Scientist: The target is quinolinate synthase from Pseudomonadota, possibly just one domain: MKTLKQQHEEYLARVKAKGAKTLTFVTPCCGKTVEDMAAHAGETWDTLATCPHCETIYWKVATDSEIVATIPDKAA

The starting antibody Fv, with heavy (HC) and light (LC) chains each numbered sequentially, is: VH: EVQLVQSGAEVKKPGESLKISCKGSGYSFKVPVMSWVRQMPGKGLEWMGFILLKNSKINYAPSFQGQVTISADKSISTAYLQWSSLKASDTAMYYCARDALDLNGLYIDSWGQGTLVTVSS VL: DIQMTQSPSSLSASVGDRVTITCRASQSIFMGLAWYQQKPGKAPKLLIYADDILQSGVPSRFSGSGSGTDFTLTISSLQPEDFATYYCQQSRSGRLTFGQGTKVEIK

Colleague: Everything we say about structures and binding comes from computed predictions, not measurements.

Scientist: How does the design with HC Asn104His/Leu106Ile and LC Ser91Glu/Arg92Gln bind compared with the starting antibody?

Colleague: It is predicted to bind much more weakly, so the start remains the incumbent. The HC replacements still touch target Tyr11 and Leu48, and LC Glu91 gains a hydrogen bond to target Thr47. But LC Gln92 loses arginine's hydrogen bond to target Tyr11, its packing on Trp45 and its backbone pairing with Asp46. That may be the main cost, though the replacements aren't separated.

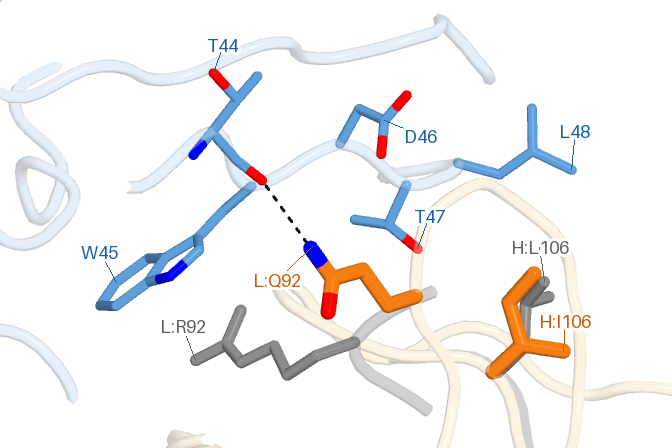
LC Arg92Gln and HC Leu106Ile near target Trp45, Asp46 and Leu48, with the old binder laid onto the new pose, old side chains gray, new ones orange and target residues blue. Only one of the repeated predictions is pictured each time, with dashes for its possible hydrogen bonds; some don't hold up in repeat predictions, and the text doesn't count them.

Scientist: Will the target be bound less tightly after HC Asp102Asn and LC Ser28Glu/Arg92Leu/Gly94Leu?

Colleague: Yes, less tightly, by prediction. LC Glu28 loses serine's hydrogen bonds to target His40, Glu43 and Trp45, and LC Leu92 has no lasting contact. LC Leu94 lies against target Asp46, Thr47, Leu48 and Trp59 but gives up glycine's backbone hydrogen bonds. Apparently that packing, even with a new bond from HC Asn102 to target Gln7, cannot compensate.

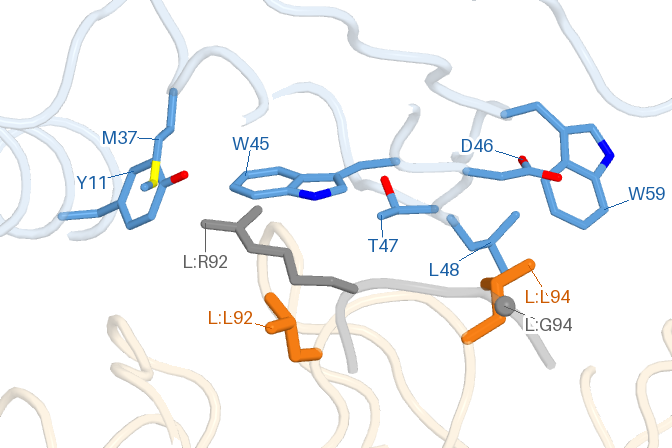
LC Gly94Leu/Arg92Leu with target Trp45, Asp46, Leu48 and Trp59.

Scientist: If we made HC Asn59Thr/Leu106His with LC Ser28Tyr/Arg92Gly, would the antibody lose grip?

Colleague: Yes, its predicted grip loosens greatly. No reliable pose emerges, so the new contacts are unknown. The design puts a polar ring where HC Leu106 meets hydrophobic target Leu48, enlarges the small LC residue beside target His40, and removes the side chain resting on target Trp45. Any of these could matter.

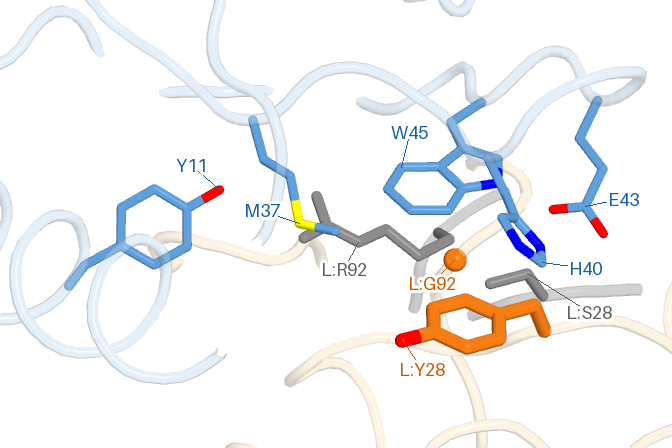
LC Ser28Tyr/Arg92Gly with target Tyr11, His40, Glu43 and Trp45.

Scientist: Does LC Ser93Asn strengthen or weaken the complex?

Colleague: It weakens the modelled complex. The serine only grazes target Asp46 and Thr47, and asparagine grazes just Asp46. Packing on target Pro72, Pro52 and Glu43 slips elsewhere, but the local contacts don't explain why.

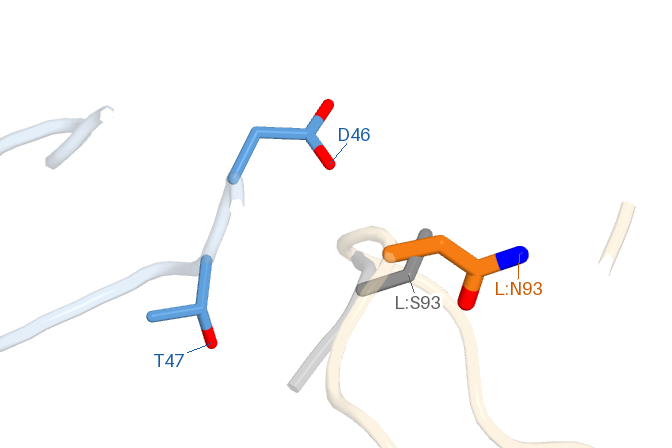
LC Ser93Asn beside target Asp46 and Thr47.

Scientist: Is HC Lys57Arg good or bad for binding?

Colleague: Neither, as predicted binding stays about the same. This CDR-H2 lysine skims target Pro72 and Asp73. Arginine keeps the positive charge and settles against Pro72, seemingly too small a change to matter. The incumbent stays.

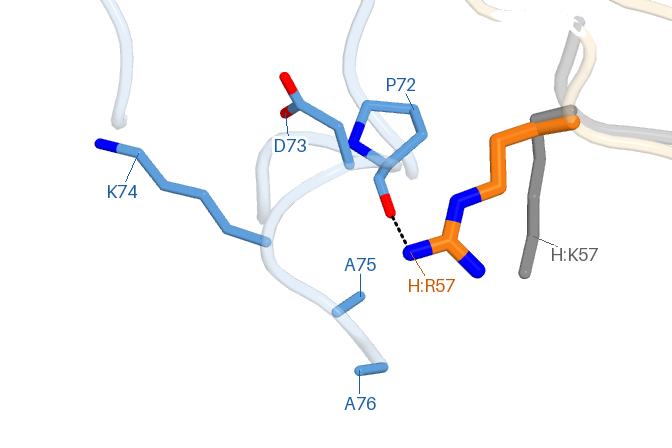
HC Lys57Arg near target Pro72, Asp73 and Lys74.

Scientist: How does LC Arg92Lys compare with the incumbent?

Colleague: It is expected to bind about equally well, so arginine stays. Lysine preserves the packing on target Trp45 and the backbone pairing with Asp46, while dropping the hydrogen bond to Tyr11. That suggests the Tyr11 bond is dispensable, and that a long, positively charged side chain suits the neighbouring tryptophan ring.

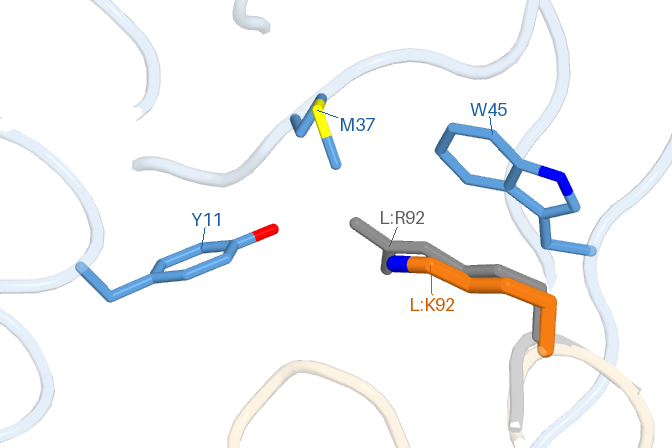
LC Arg92Lys with target Tyr11, Met37 and Trp45.

Scientist: Will HC Leu101Val leave the target less tightly bound?

Colleague: No, more tightly in the prediction, and this design becomes the incumbent. Leucine in this CDR-H3 position contacts only target Ile57. Valine also meets target Leu48 and Ala49, and its backbone hydrogen-bonds to Thr50. The backbones of HC Asp102 and Leu103 gain bonds to target Thr50 and Lys60, respectively. The shorter, beta-branched side chain probably lets the loop settle against the target's strand, outweighing lost LC contacts with target Arg14.

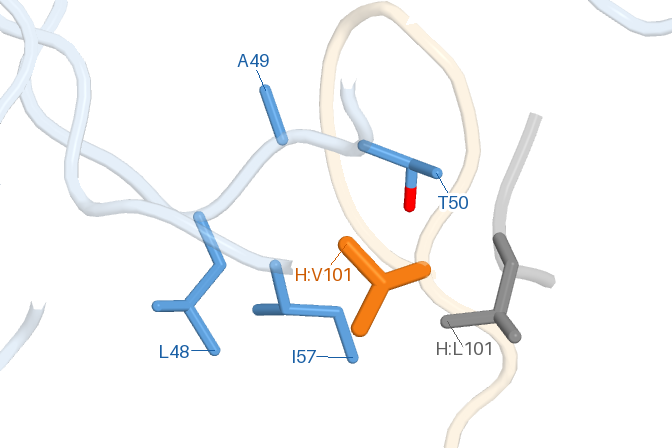
HC Leu101Val with target Leu48, Ala49, Thr50 and Ile57.

Scientist: Would a design adding HC Val33Pro/Leu52His/Ser56Gln and LC Arg92Gly lose grip?

Colleague: Yes, its grip is predicted to loosen sharply, and its placement is too uncertain to read contacts. In the incumbent, HC Val33 and Leu52 both cover target Leu48, while LC Arg92 lies on target Trp45. Disturbing both patches together is a plausible cause.

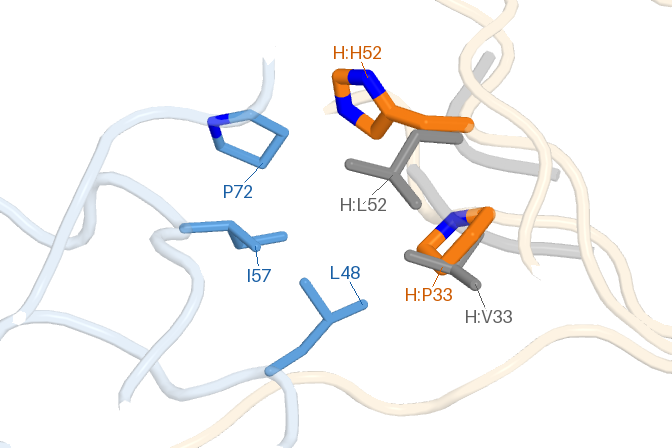
HC Leu52His/Val33Pro laid onto the earlier design's pose, with target Leu48, Ile57 and Pro72.

Scientist: Does HC Val33Tyr make the complex stronger or weaker?

Colleague: Weaker, as computed. Tyrosine keeps valine's contact with target Leu48 and reaches Ile57. However, HC Pro32, Phe50 and Leu52 lose their hold on target Ile57, Trp59 and Pro72, respectively. The large ring seems to displace its neighbours.

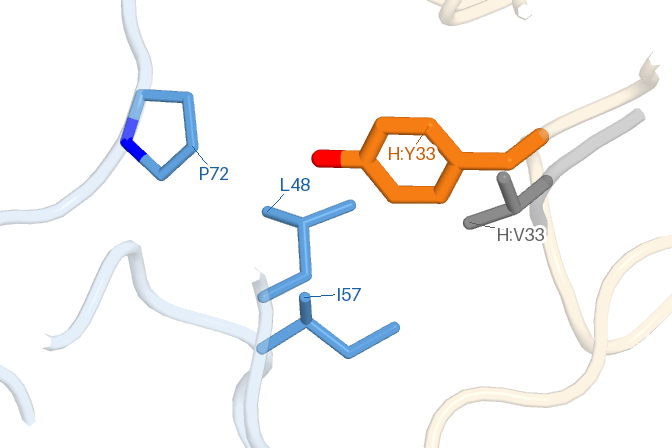
HC Val33Tyr with target Leu48, Ile57 and Pro72.

Scientist: Good or bad for binding: HC Pro32Asn/Asn55Arg/Ser56Val with LC Arg92Pro?

Colleague: Very bad, the prediction says. HC Asn32 only brushes target Ile57, where proline packs. HC Arg55 trades hydrogen bonds to the target's backbone at Pro72, Asp73 and Ala75 for packing on Ile71 and Pro72, while HC Val56 stays peripheral. LC Pro92, which has no backbone amide hydrogen, loses the pairing with target Asp46 and most contact with Trp45. No single replacement can take the blame.

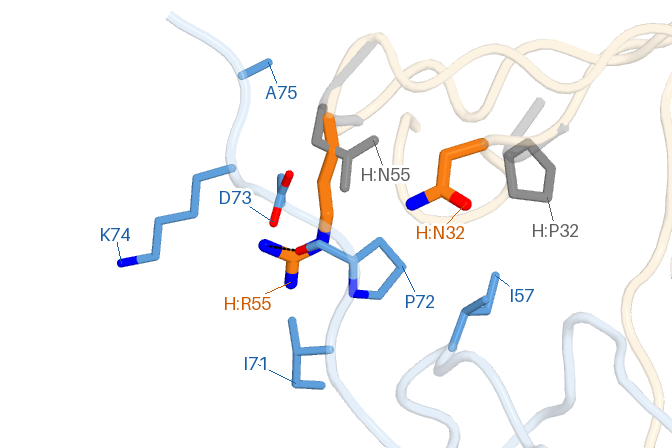
HC Asn55Arg/Pro32Asn with target Ile57 and Ile71 through Ala75.

Scientist: How does HC Asn59His bind relative to the incumbent?

Colleague: Its predicted binding is weaker. Both side chains hardly reach target Trp59, so there is no clear local explanation. Farther away, backbone hydrogen bonds from HC Asp102 to target Thr50 and from LC Gly94 to target Thr47 drop out.

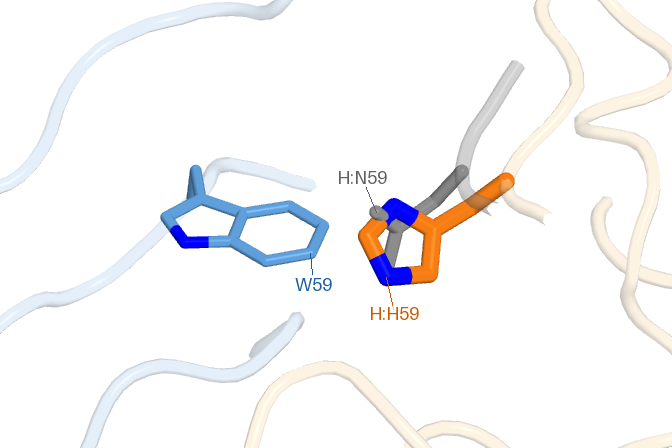
HC Asn59His beside target Trp59.

Scientist: Will the target be held less tightly after HC Val101Met?

Colleague: Yes, less tightly in the model. Methionine touches target Leu48, Ala49 and Ile57 just as valine does, but the backbone hydrogen bonds from HC positions 101 and 102 to target Thr50 vanish. Since the leucine version also lacks them, valine's advantage probably lies in backbone placement more than hydrophobic contact.

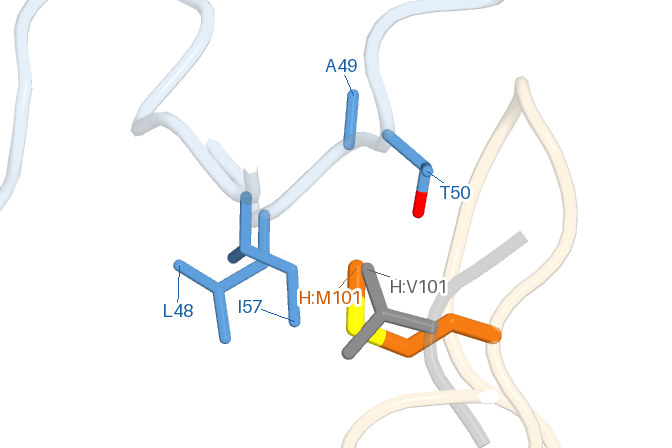
HC Val101Met with target Leu48, Ala49, Thr50 and Ile57.

Scientist: If LC Arg92Trp were made, would the antibody lose grip?

Colleague: Yes, a much looser grip is expected. Tryptophan contacts target Tyr11, Met37 and Trp45, but the backbone pairing with Asp46 disappears. LC Gln27 and Ser28 also lose hydrogen bonds to target Thr44 and His40. Its bulk may push the light chain out of register. This position alone can therefore cause a large predicted loss.

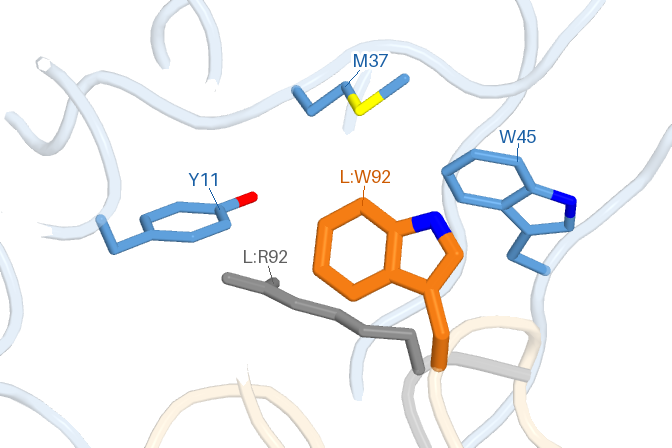
LC Arg92Trp with target Tyr11, Met37 and Trp45, the old binder laid onto the new pose.

Scientist: Does HC Leu103Phe strengthen or weaken the complex?

Colleague: It is predicted to strengthen it, and joins HC Val101 in the incumbent. Phenylalanine keeps leucine's contacts with target Gln7, His8, Pro52 and Lys60, and adds Leu4 and Tyr11. A flat aromatic ring plausibly covers this face of the target's helix more fully. LC Arg92 loses its bond to target Tyr11, again suggesting that bond is optional.

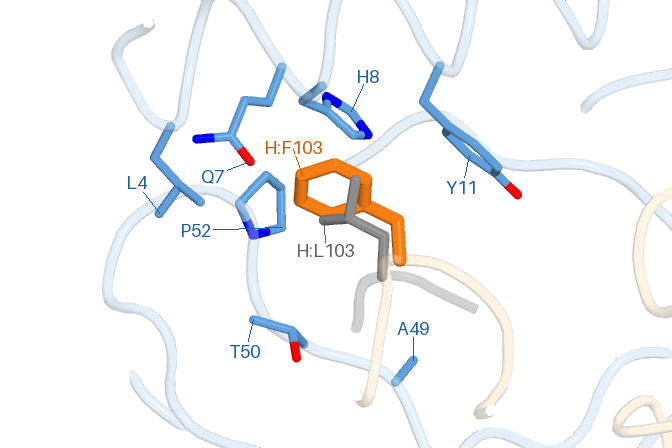
HC Leu103Phe with target Leu4, Gln7, His8, Tyr11 and Pro52.

Scientist: Is HC Asn55Arg/Lys57Phe/Asp102Thr with LC Phe30Val good or bad for binding?

Colleague: Good, by prediction, and all four carry forward. HC Phe57 extends lysine's contact with target Pro72 to Trp59 and Asp73. HC Thr102 keeps the backbone pairing with target Thr50 and adds further hydrogen bonding there. HC Arg55 exchanges a bond to target Pro72 for packing on Ile71. LC Val30 retains target Met37 but releases Lys18, Ala20 and Trp45. The HC gains may outweigh that loss, though no replacement is isolated.

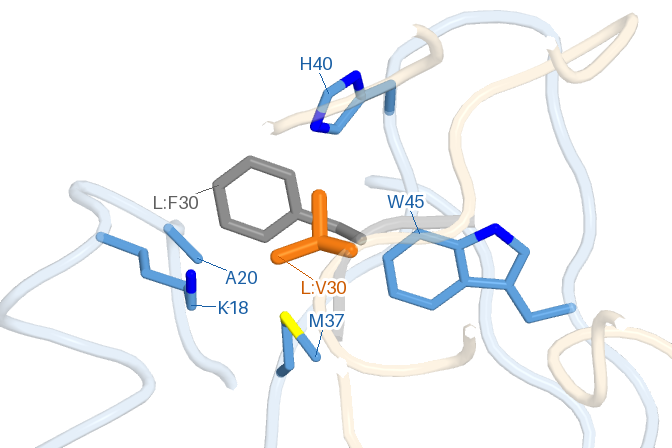
LC Phe30Val with target Lys18, Ala20, Met37 and Trp45.

Scientist: How does the LC Met31Leu design compare with that incumbent?

Colleague: Its computed binding is about the same, so methionine stays. Both side chains rest on target Tyr11, Arg14, Val15 and Lys18, suggesting that this helical surface accepts either similarly sized hydrophobic residue.

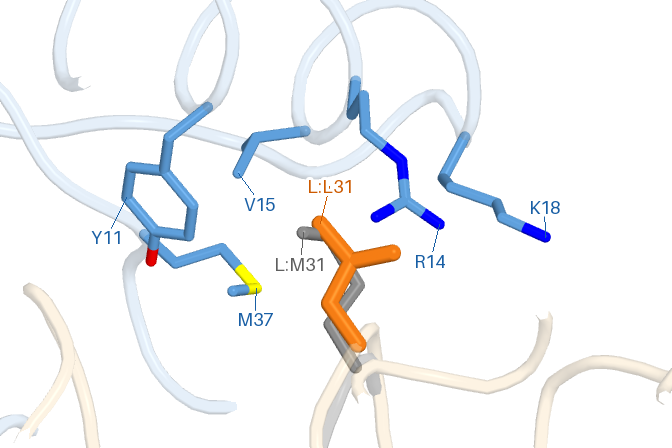
LC Met31Leu with target Tyr11, Arg14, Val15 and Lys18.

Scientist: Will binding be less tight after HC Ser56Arg/Asn59Ser/Phe103Trp and LC Asp52Glu?

Colleague: Yes, it is predicted to be far less tight. HC Arg56 brings a positive charge near target Lys74, HC Ser59 loses a faint contact with target Trp59, and HC Trp103 keeps the helix contacts but misses target Pro52. LC Glu52 preserves the salt bridge to target Arg14, while LC Arg95 loses its bridge to target Asp46. Repulsion and an oversized ring are both possible causes.

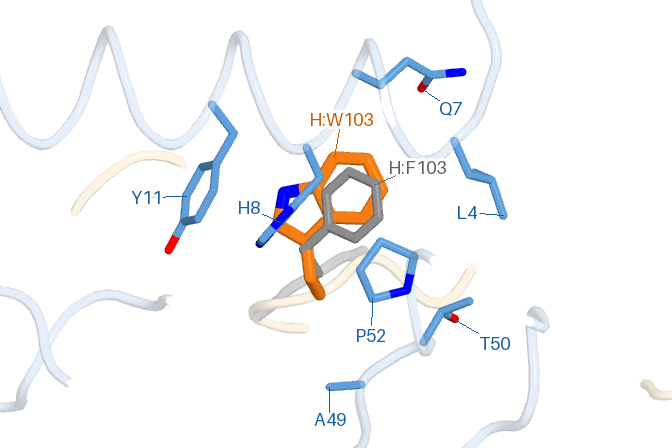
HC Phe103Trp with target Leu4, Gln7, His8, Tyr11 and Pro52.

Scientist: Would the antibody lose grip with HC Phe50Met/Asn59Gly and LC Asp51Tyr/Ser91Arg?

Colleague: Yes, the modelled grip is far looser. HC Met50 still meets target Leu48, but HC Val33 and Val101 no longer do, and HC Gly59 leaves target Trp59. LC Tyr51 turns a salt bridge with target Lys18 into a hydrogen bond, and LC Arg91 loses serine's backbone bond to target Thr47. Together they appear to unsettle the hydrophobic centre.

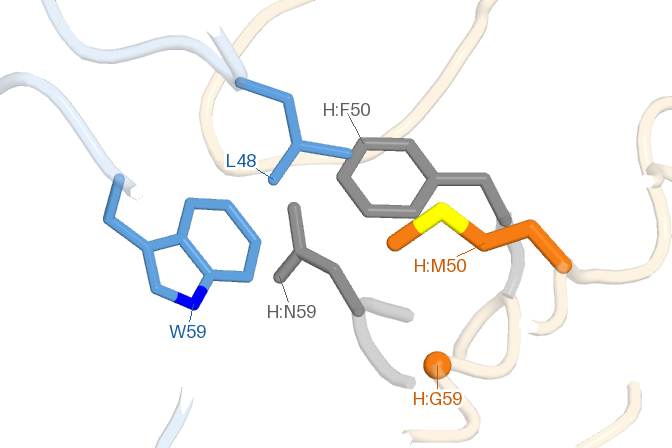
HC Phe50Met/Asn59Gly with target Leu48 and Trp59.

Scientist: Which design is best overall?

Colleague: The one carrying HC Asn55Arg/Lys57Phe/Leu101Val/Asp102Thr/Leu103Phe and LC Phe30Val. It is predicted to bind far better than the start, with a confidently modelled interface. Its sequence is: VH: EVQLVQSGAEVKKPGESLKISCKGSGYSFKVPVMSWVRQMPGKGLEWMGFILLKRSFINYAPSFQGQVTISADKSISTAYLQWSSLKASDTAMYYCARDAVTFNGLYIDSWGQGTLVTVSS VL: DIQMTQSPSSLSASVGDRVTITCRASQSIVMGLAWYQQKPGKAPKLLIYADDILQSGVPSRFSGSGSGTDFTLTISSLQPEDFATYYCQQSRSGRLTFGQGTKVEIK

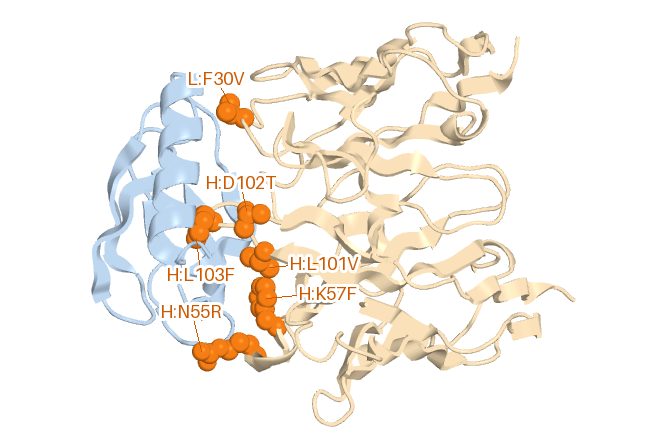
The whole final complex, with the target pale blue, the binder pale orange and side chains differing from the start as orange spheres.

Scientist: What does this target want from a binder?

Colleague: The predictions favor hydrophobic cover around target Leu48, from HC Val33, Phe50, Val101 and Leu106, flanked by backbone pairing with target Asp46 and Thr50. The clearest preferences are compact valine at HC 101 and phenylalanine at HC 103, against the target's helix. HC Arg55, Phe57 and Thr102 and LC Val30 are supported only as a group.

On the light chain, they favor arginine or lysine at 92, beside target Trp45, and accept methionine or leucine at 31. The best design also keeps small LC Ser28, Ser91 and Gly94 for hydrogen bonding, and acidic LC Asp51 and Asp52 opposite target Lys18 and Arg14.

They disfavor tyrosine at HC 33, longer side chains at HC 101 and tryptophan at LC 92. Even the lightly engaged HC Asn59 and LC Ser93 seem best left alone. Above all, the predictions discourage gaining side-chain contact at the expense of backbone hydrogen bonds along the target's strand.